# Shaping a helical minibinder for an ECF sigma factor

A surface that mixes hydrophobic side chains with charged ones poses two problems at once. A binder must cover the nonpolar patches closely, yet leave each nearby charge with water or a suitable partner. The site considered here, on an RNA polymerase sigma-70 factor (ECF subfamily) from *Dyadobacter*, is such a surface: its helices display leucine, methionine and aromatic rings among arginines and aspartates.

Target sequence: MRKSILPDRELSLLLSEGCGEAFKILFERNYTTLVRVLGRYSQDPNQIQDWIQEIFAKIWENRDRLKEYEVENFTGYLVVSARNQALRFIEKRKQMDLVFQEHLSHMEIADNNLAESLDRDDLHDAYLVAVTKMPKRVQEAFFLNREKGLTYGKVAEELGTSVKTVEAQISQAMRILRKELTVFLK

Starting binder, 68 residues: SDPEENKEFLKQLLAYAKKAVAVFDSKLSQKQLSFVEKALKNGEFTNENVMKAIDLIKEVLEEIKKAQ

The binder meets the target through helices 1 and 3. All structures and outcomes described here are computed from models of the interface, not measured. Each mutant is made from the best design so far, the incumbent, and compared with it. Residues belong to the binder unless identified as the target's.

## 1. F9D/K65N

F9, on helix 1, lies against target R178, L181 and L185, while K65, on helix 3, has no stable partner. The mutant is predicted to bind far worse, and no reliable binding pose emerges. A likely reason is that aspartate removes a broad nonpolar surface and puts a charge beside two leucines. The starting design remains the incumbent.

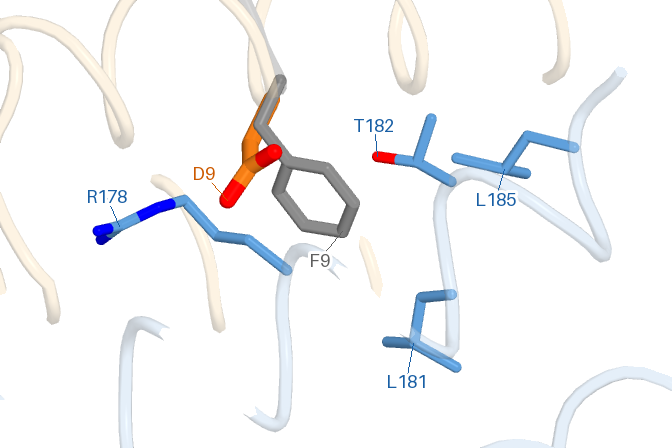
F9D overlaid on the earlier pose, with the old side chain gray, the new one orange, and target R178, L181, T182 and L185 blue. Dashes in these pictures mark polar contacts in a single prediction; the text counts only contacts that most of the models share.

## 2. E5N/N47L

E5, on helix 1, forms a salt bridge with target R178, and N47, on helix 3, touches target M174. This pair comes out far behind in the prediction, without a dependable pose. Leucine seems a reasonable neighbor for methionine, so suspicion falls on the lost charge at position 5, although either substitution could be responsible.

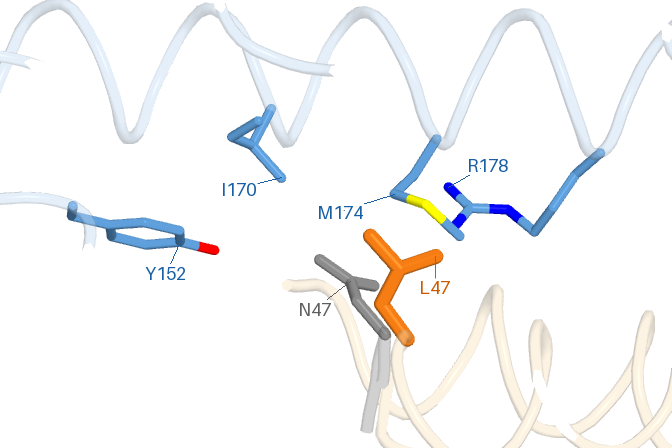
N47L overlaid on the earlier pose, near target Y152, I170, M174 and R178.

## 3. L13V/I54H

Two aliphatic contacts change: L13 of helix 1 meets target L185, and I54 of helix 3 meets target L181. The result is computed to be unfavorable, and the binder's placement becomes uncertain. Valine has less reach than leucine and histidine is more polar than isoleucine, so both may cover the target's leucines poorly.

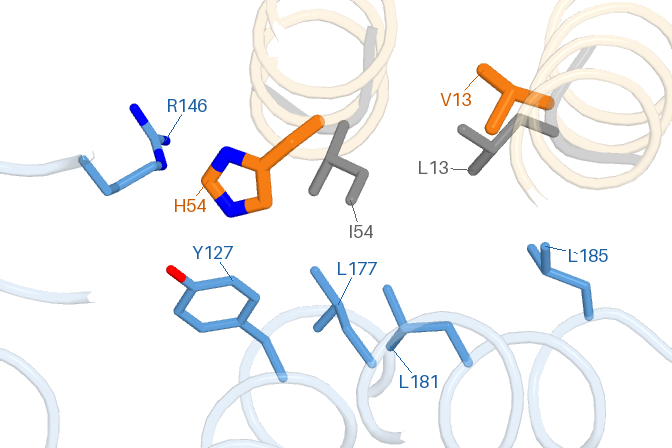
L13V/I54H overlaid on the earlier pose, with target Y127, R146, L177, L181 and L185.

## 4. A22K/A39L

Neither A22 on helix 1 nor A39 on helix 2 touches the target consistently. The mutant comes out ahead in the prediction and becomes the incumbent. The new side chains also lack lasting target contacts, so the interface does not explain the gain. An effect on the binder's own fold is possible.

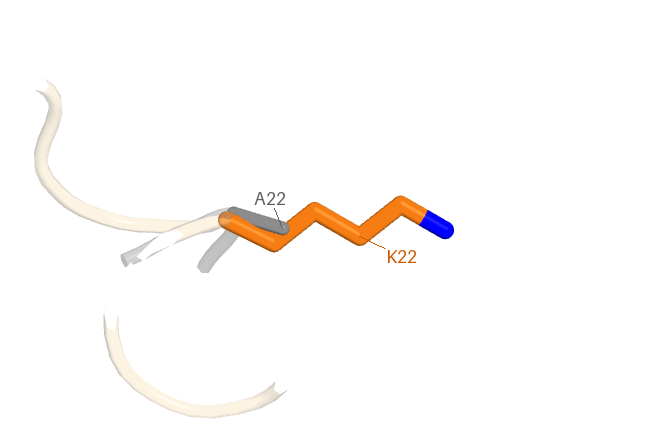
A22K, with no target residue close enough to be drawn.

## 5. E5R/L13N

Here the charge of E5, the partner of target R178, is reversed, and L13, beside target L185, becomes polar. The combination is predicted to be very harmful, and it yields no trustworthy pose. Plausibly, one arginine repels the other while asparagine offers the leucine little nonpolar surface.

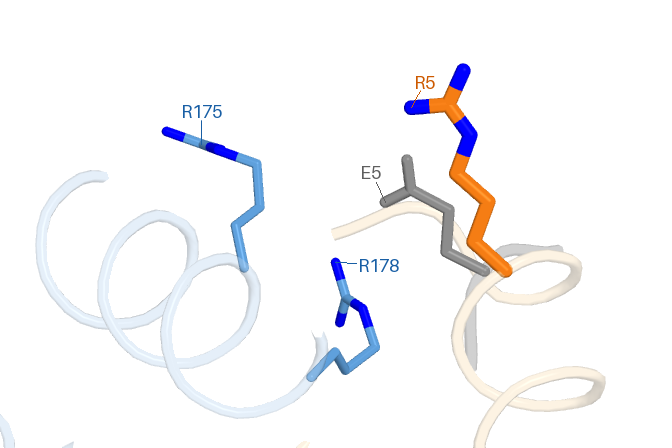
E5R overlaid on the earlier pose, beside target R175 and R178.

## 6. L61N/E62D

On helix 3, L61 rests against target L123, while E62 sits near the like charge of target D122. The mutant is predicted to bind far better, and both substitutions are carried forward. N61 still touches target L123, and D62 makes a hydrogen bond to target H124. Shortening the acid by one methylene may trade repulsion for a useful polar contact, though its effect is not separated from that of L61N.

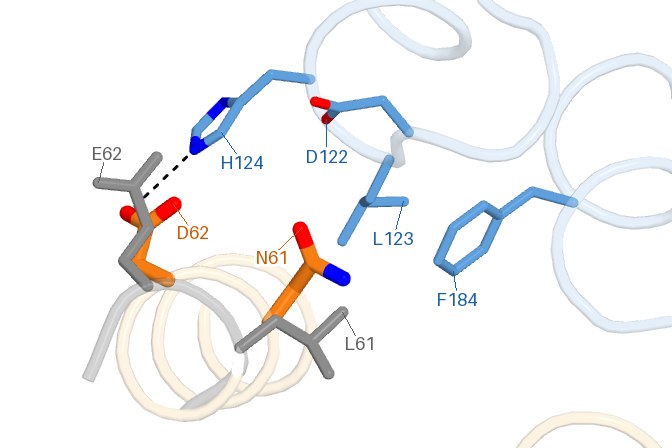
L61N/E62D with target D122, L123, H124 and F184.

## 7. K58R/K65R

In the new incumbent, K58 of helix 3 lies along target L123 and Y127, and K65 forms a salt bridge with target D122. Exchanging both for arginine is computed to be unfavorable. The arginines keep the same partners, so the contacts leave the loss unexplained. Conserving charge does not guarantee an equivalent design.

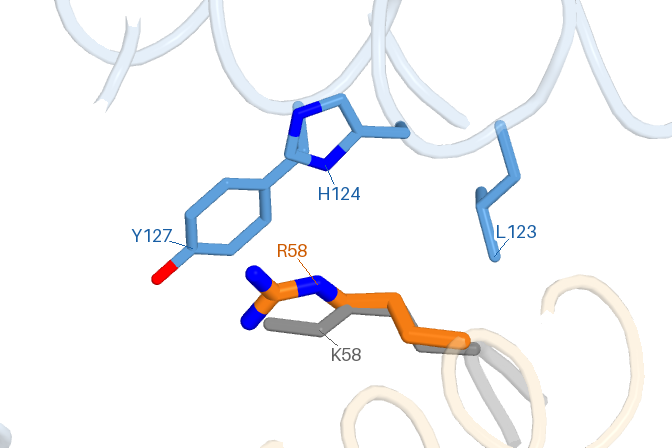
K58R beside target L123, H124 and Y127.

## 8. E5R/Y16F

E5 pairs with target R178, and Y16, farther along helix 1, covers target F184 and L185. This mutant falls behind in the prediction. F16 retains both ring contacts, whereas R5 still touches target R178 but replaces the salt bridge with two adjacent positive charges. The charge reversal is therefore the likelier cause.

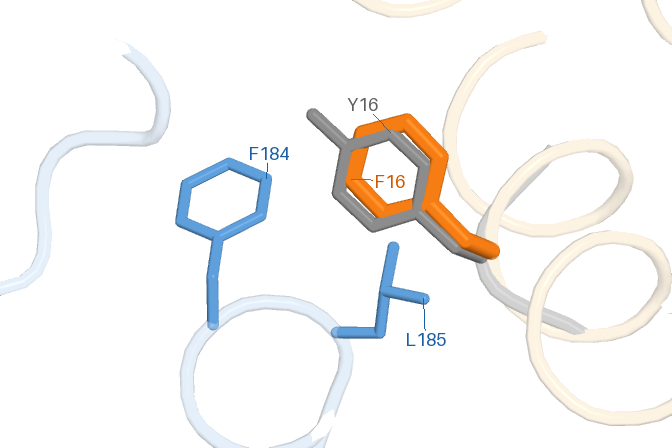
Y16F against target F184 and L185.

## 9. F9W/Y16V/K65E

F9 contacts target R178, L181 and L185, Y16 contacts target F184 and L185, and K65 pairs with target D122. The triple mutant is predicted to bind much worse.

W9 keeps its neighbors and adds hydrogen bonds to target T182 and the backbone of target R178, but Q12 loses its own bond to that threonine. V16 no longer reaches target F184, and E65 has no salt bridge. These losses probably outweigh the new hydrogen bonds.

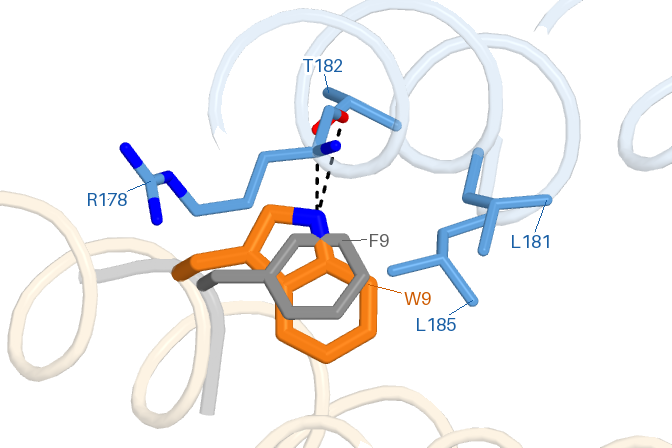
F9W among target R178, L181, T182 and L185.

## 10. I57V/K65G

Both substitutions trim helix 3, where I57 touches target L123 and K65 pairs with target D122. The change is computed to be strongly unfavorable. V57 keeps its contact and M51 gains one with target Y127, but the salt bridge disappears. That loss, along with glycine's tendency to destabilize helices, may account for the result.

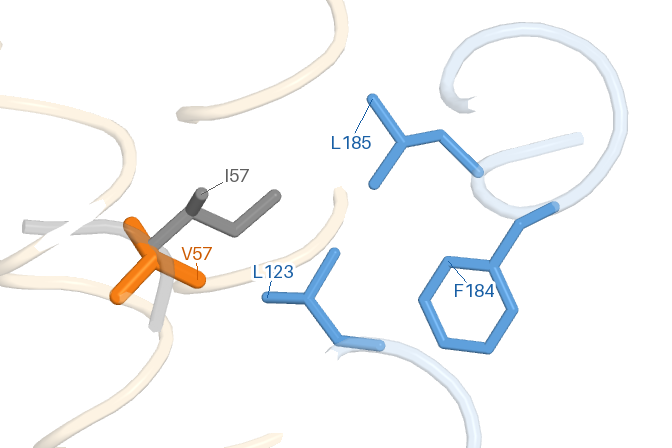
I57V near target L123, F184 and L185.

## 11. F9L/M51Y

F9 spans target R178, L181 and L185, while M51 of helix 3 nestles among target F142, R146, M174 and L177. The prediction puts this mutant far behind.

L9 falls short of target L185. Y51 gains a hydrogen bond to target N145 but loses target L177. Elsewhere, D2 loses its hydrogen bond to target S171, and K58 leaves target L123 and lies near the like charge of target R146. A smaller side chain on one helix and a more rigid one on the other seem to disturb the fit widely.

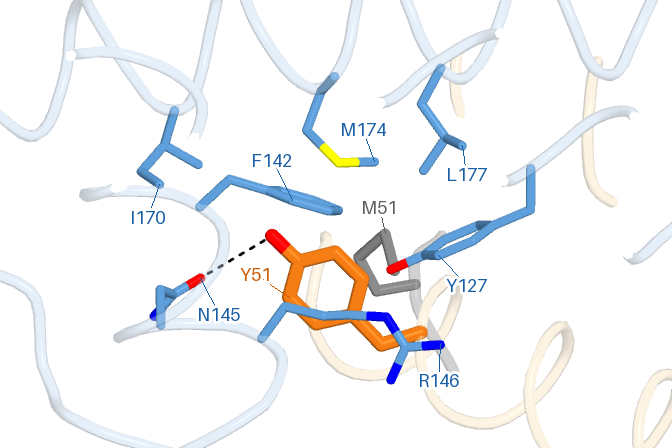
M51Y with surrounding target residues, including F142, N145, R146, M174 and L177.

## 12. N6Q/I57F

N6, on helix 1, makes a hydrogen bond to target R178, and I57 adjoins target L123. Enlarging both is predicted to be very harmful.

Q6 keeps the bond, F57 additionally reaches target F184 and L185, and N47 and M51 pick up target I170 and Y127, respectively. However, Y16 loses target F184, Q12 loses its bond to target T182, and E5 no longer lies snugly against target R178. The new ring may be crowding helix 1, gaining contacts at its neighbors' expense.

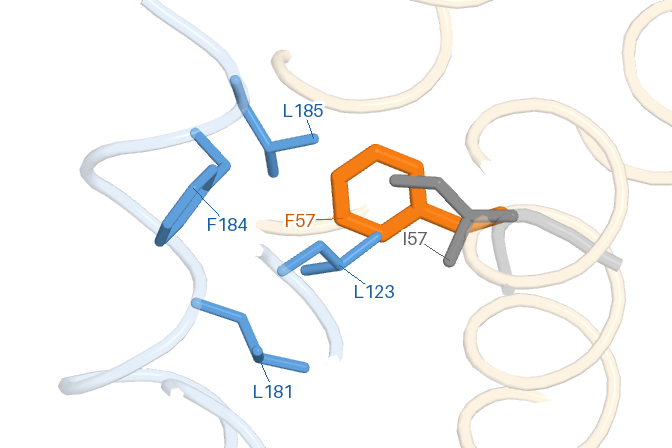
I57F among target L123, L181, F184 and L185.

## 13. D2Q/K58W

D2, at the start of helix 1, accepts a hydrogen bond from target S171, and K58 leans on target L123 and Y127. The mutant is predicted to bind far worse. Q2 preserves the bond, while W58 keeps target Y127, bonds to target H124 and loses target L123. Possible costs include that lost leucine contact and the removal of a negative charge near target R178.

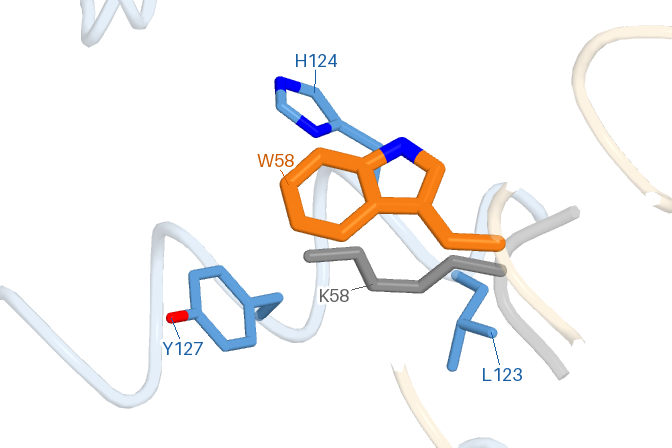
K58W beside target L123, H124 and Y127.

## 14. E5L/N6V/K65L

Three polar residues become aliphatic: E5 and N6, which both engage target R178, and K65, which pairs with target D122. The mutant comes out far behind in the prediction and cannot be placed reliably on the target. The new side chains can form neither salt bridges nor hydrogen bonds, which presumably leaves those target charges poorly compensated.

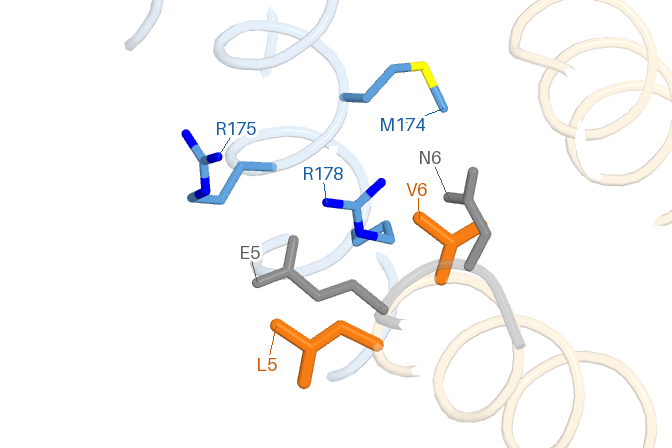
E5L/N6V overlaid on the earlier pose, near target M174, R175 and R178.

## 15. Q32L/K58F/N61L

Q32, on helix 2, has no regular target partner. K58 touches target L123 and Y127, and N61, here reverting to leucine, touches target L123. This mutant is predicted to bind better and takes over as the incumbent.

F58 lies against target L123, H124 and Y127, L61 reaches target L118, R120 and L123, and L32 makes no persistent contact. Broader nonpolar coverage is a plausible explanation: phenylalanine meets target H124 without giving up target L123, which neither arginine nor tryptophan does here. No single substitution can be credited, but the reversion suggests that asparagine was not essential to the gain in mutant 6.

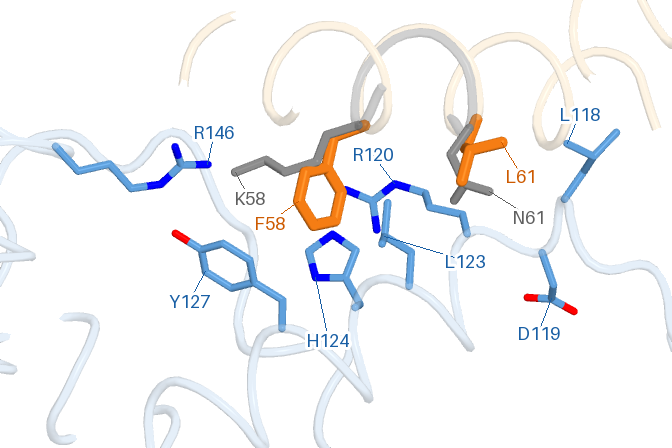
K58F/N61L with the old binder overlaid on the new pose, near target residues including L118, R120, L123, H124 and Y127.

## 16. D2Y/K19Y

D2 now has both a hydrogen bond to target S171 and a salt bridge with target R178. K19, also on helix 1, only grazes target S117 and L118. The two tyrosines are computed to be highly unfavorable. Y19 settles against target L118, but Y2 merely brushes its former partners. The added nonpolar contact probably cannot repay the lost polar ones.

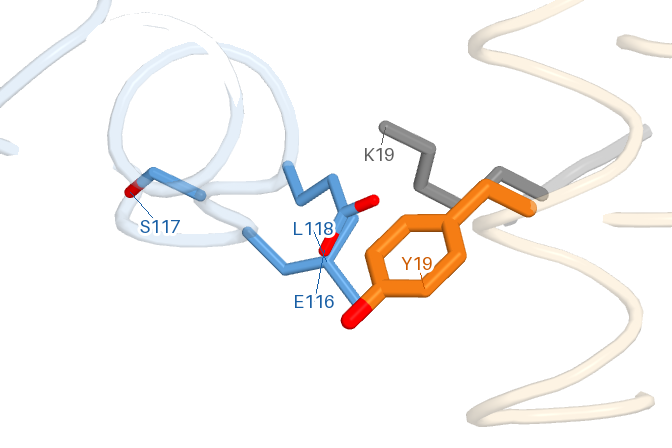
K19Y near target E116, S117 and L118.

## 17. K19M/M51W

K19 makes glancing contact with target S117 and L118, whereas M51 sits among target F142, R146, M174 and L177. The mutant is predicted to bind much worse. M19 finds no steady partner, and although W51 keeps the same neighbors, the binder shifts on the target. As with tyrosine, a rigid ring may fit badly in a space that accommodates flexible methionine.

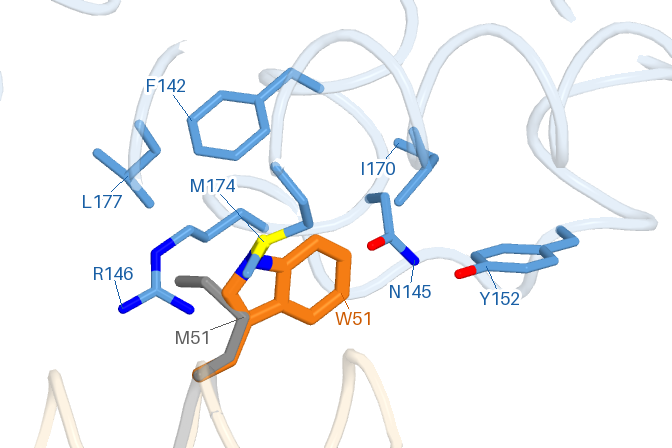
M51W with the old binder overlaid on the new pose, among target residues including F142, R146, M174 and L177.

## The resulting design

The best design overall is mutant 15, which is predicted to bind far better than the start and has a confidently modelled interface. It carries A22K/Q32L/A39L/K58F/E62D, with the original leucine restored at position 61.

Final sequence: SDPEENKEFLKQLLAYAKKAVKVFDSKLSQKLLSFVEKLLKNGEFTNENVMKAIDLIFEVLDEIKKAQ

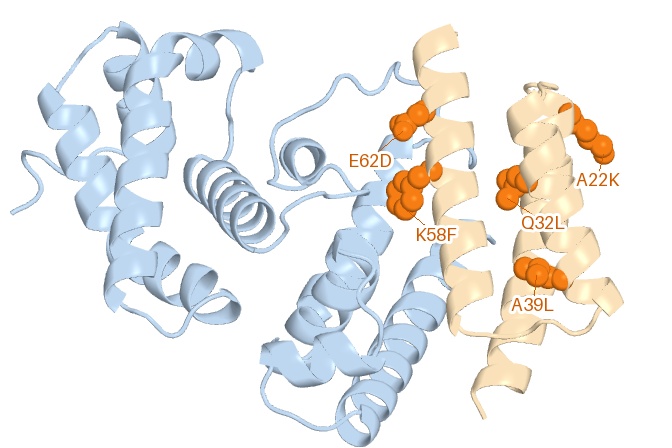
The whole final complex, with the target pale blue, the binder pale orange, and side chains that differ from the start as orange spheres.

## What this target wants from a binder

The predictions favor a closely fitted hydrophobic face. On helix 1, F9, L13 and Y16 together cover target L181, F184 and L185, while Y16 and V23 reach target L118. On helix 3, N47, V50, M51 and I54 cover the region around target M174 and L177, with flexible methionine preferred at 51. Aliphatic I57 and L61 join the phenyl ring of F58 around target L123.

Around this face, the models favor complementary polar groups. Acidic D2 and E5 and the amide of N6 surround target R178, and Q12 bonds to target T182. D55 pairs with target R146, and in the final model D62 pairs with target R120 and K65 with target D121.

Because every mutant combines substitutions, preferences at single positions remain inferences. Taken together, the predictions argue against polar replacements at 9, 13 and 54, against large rings at 51 and 57, and against removing or reversing the charges at 2, 5 and 65.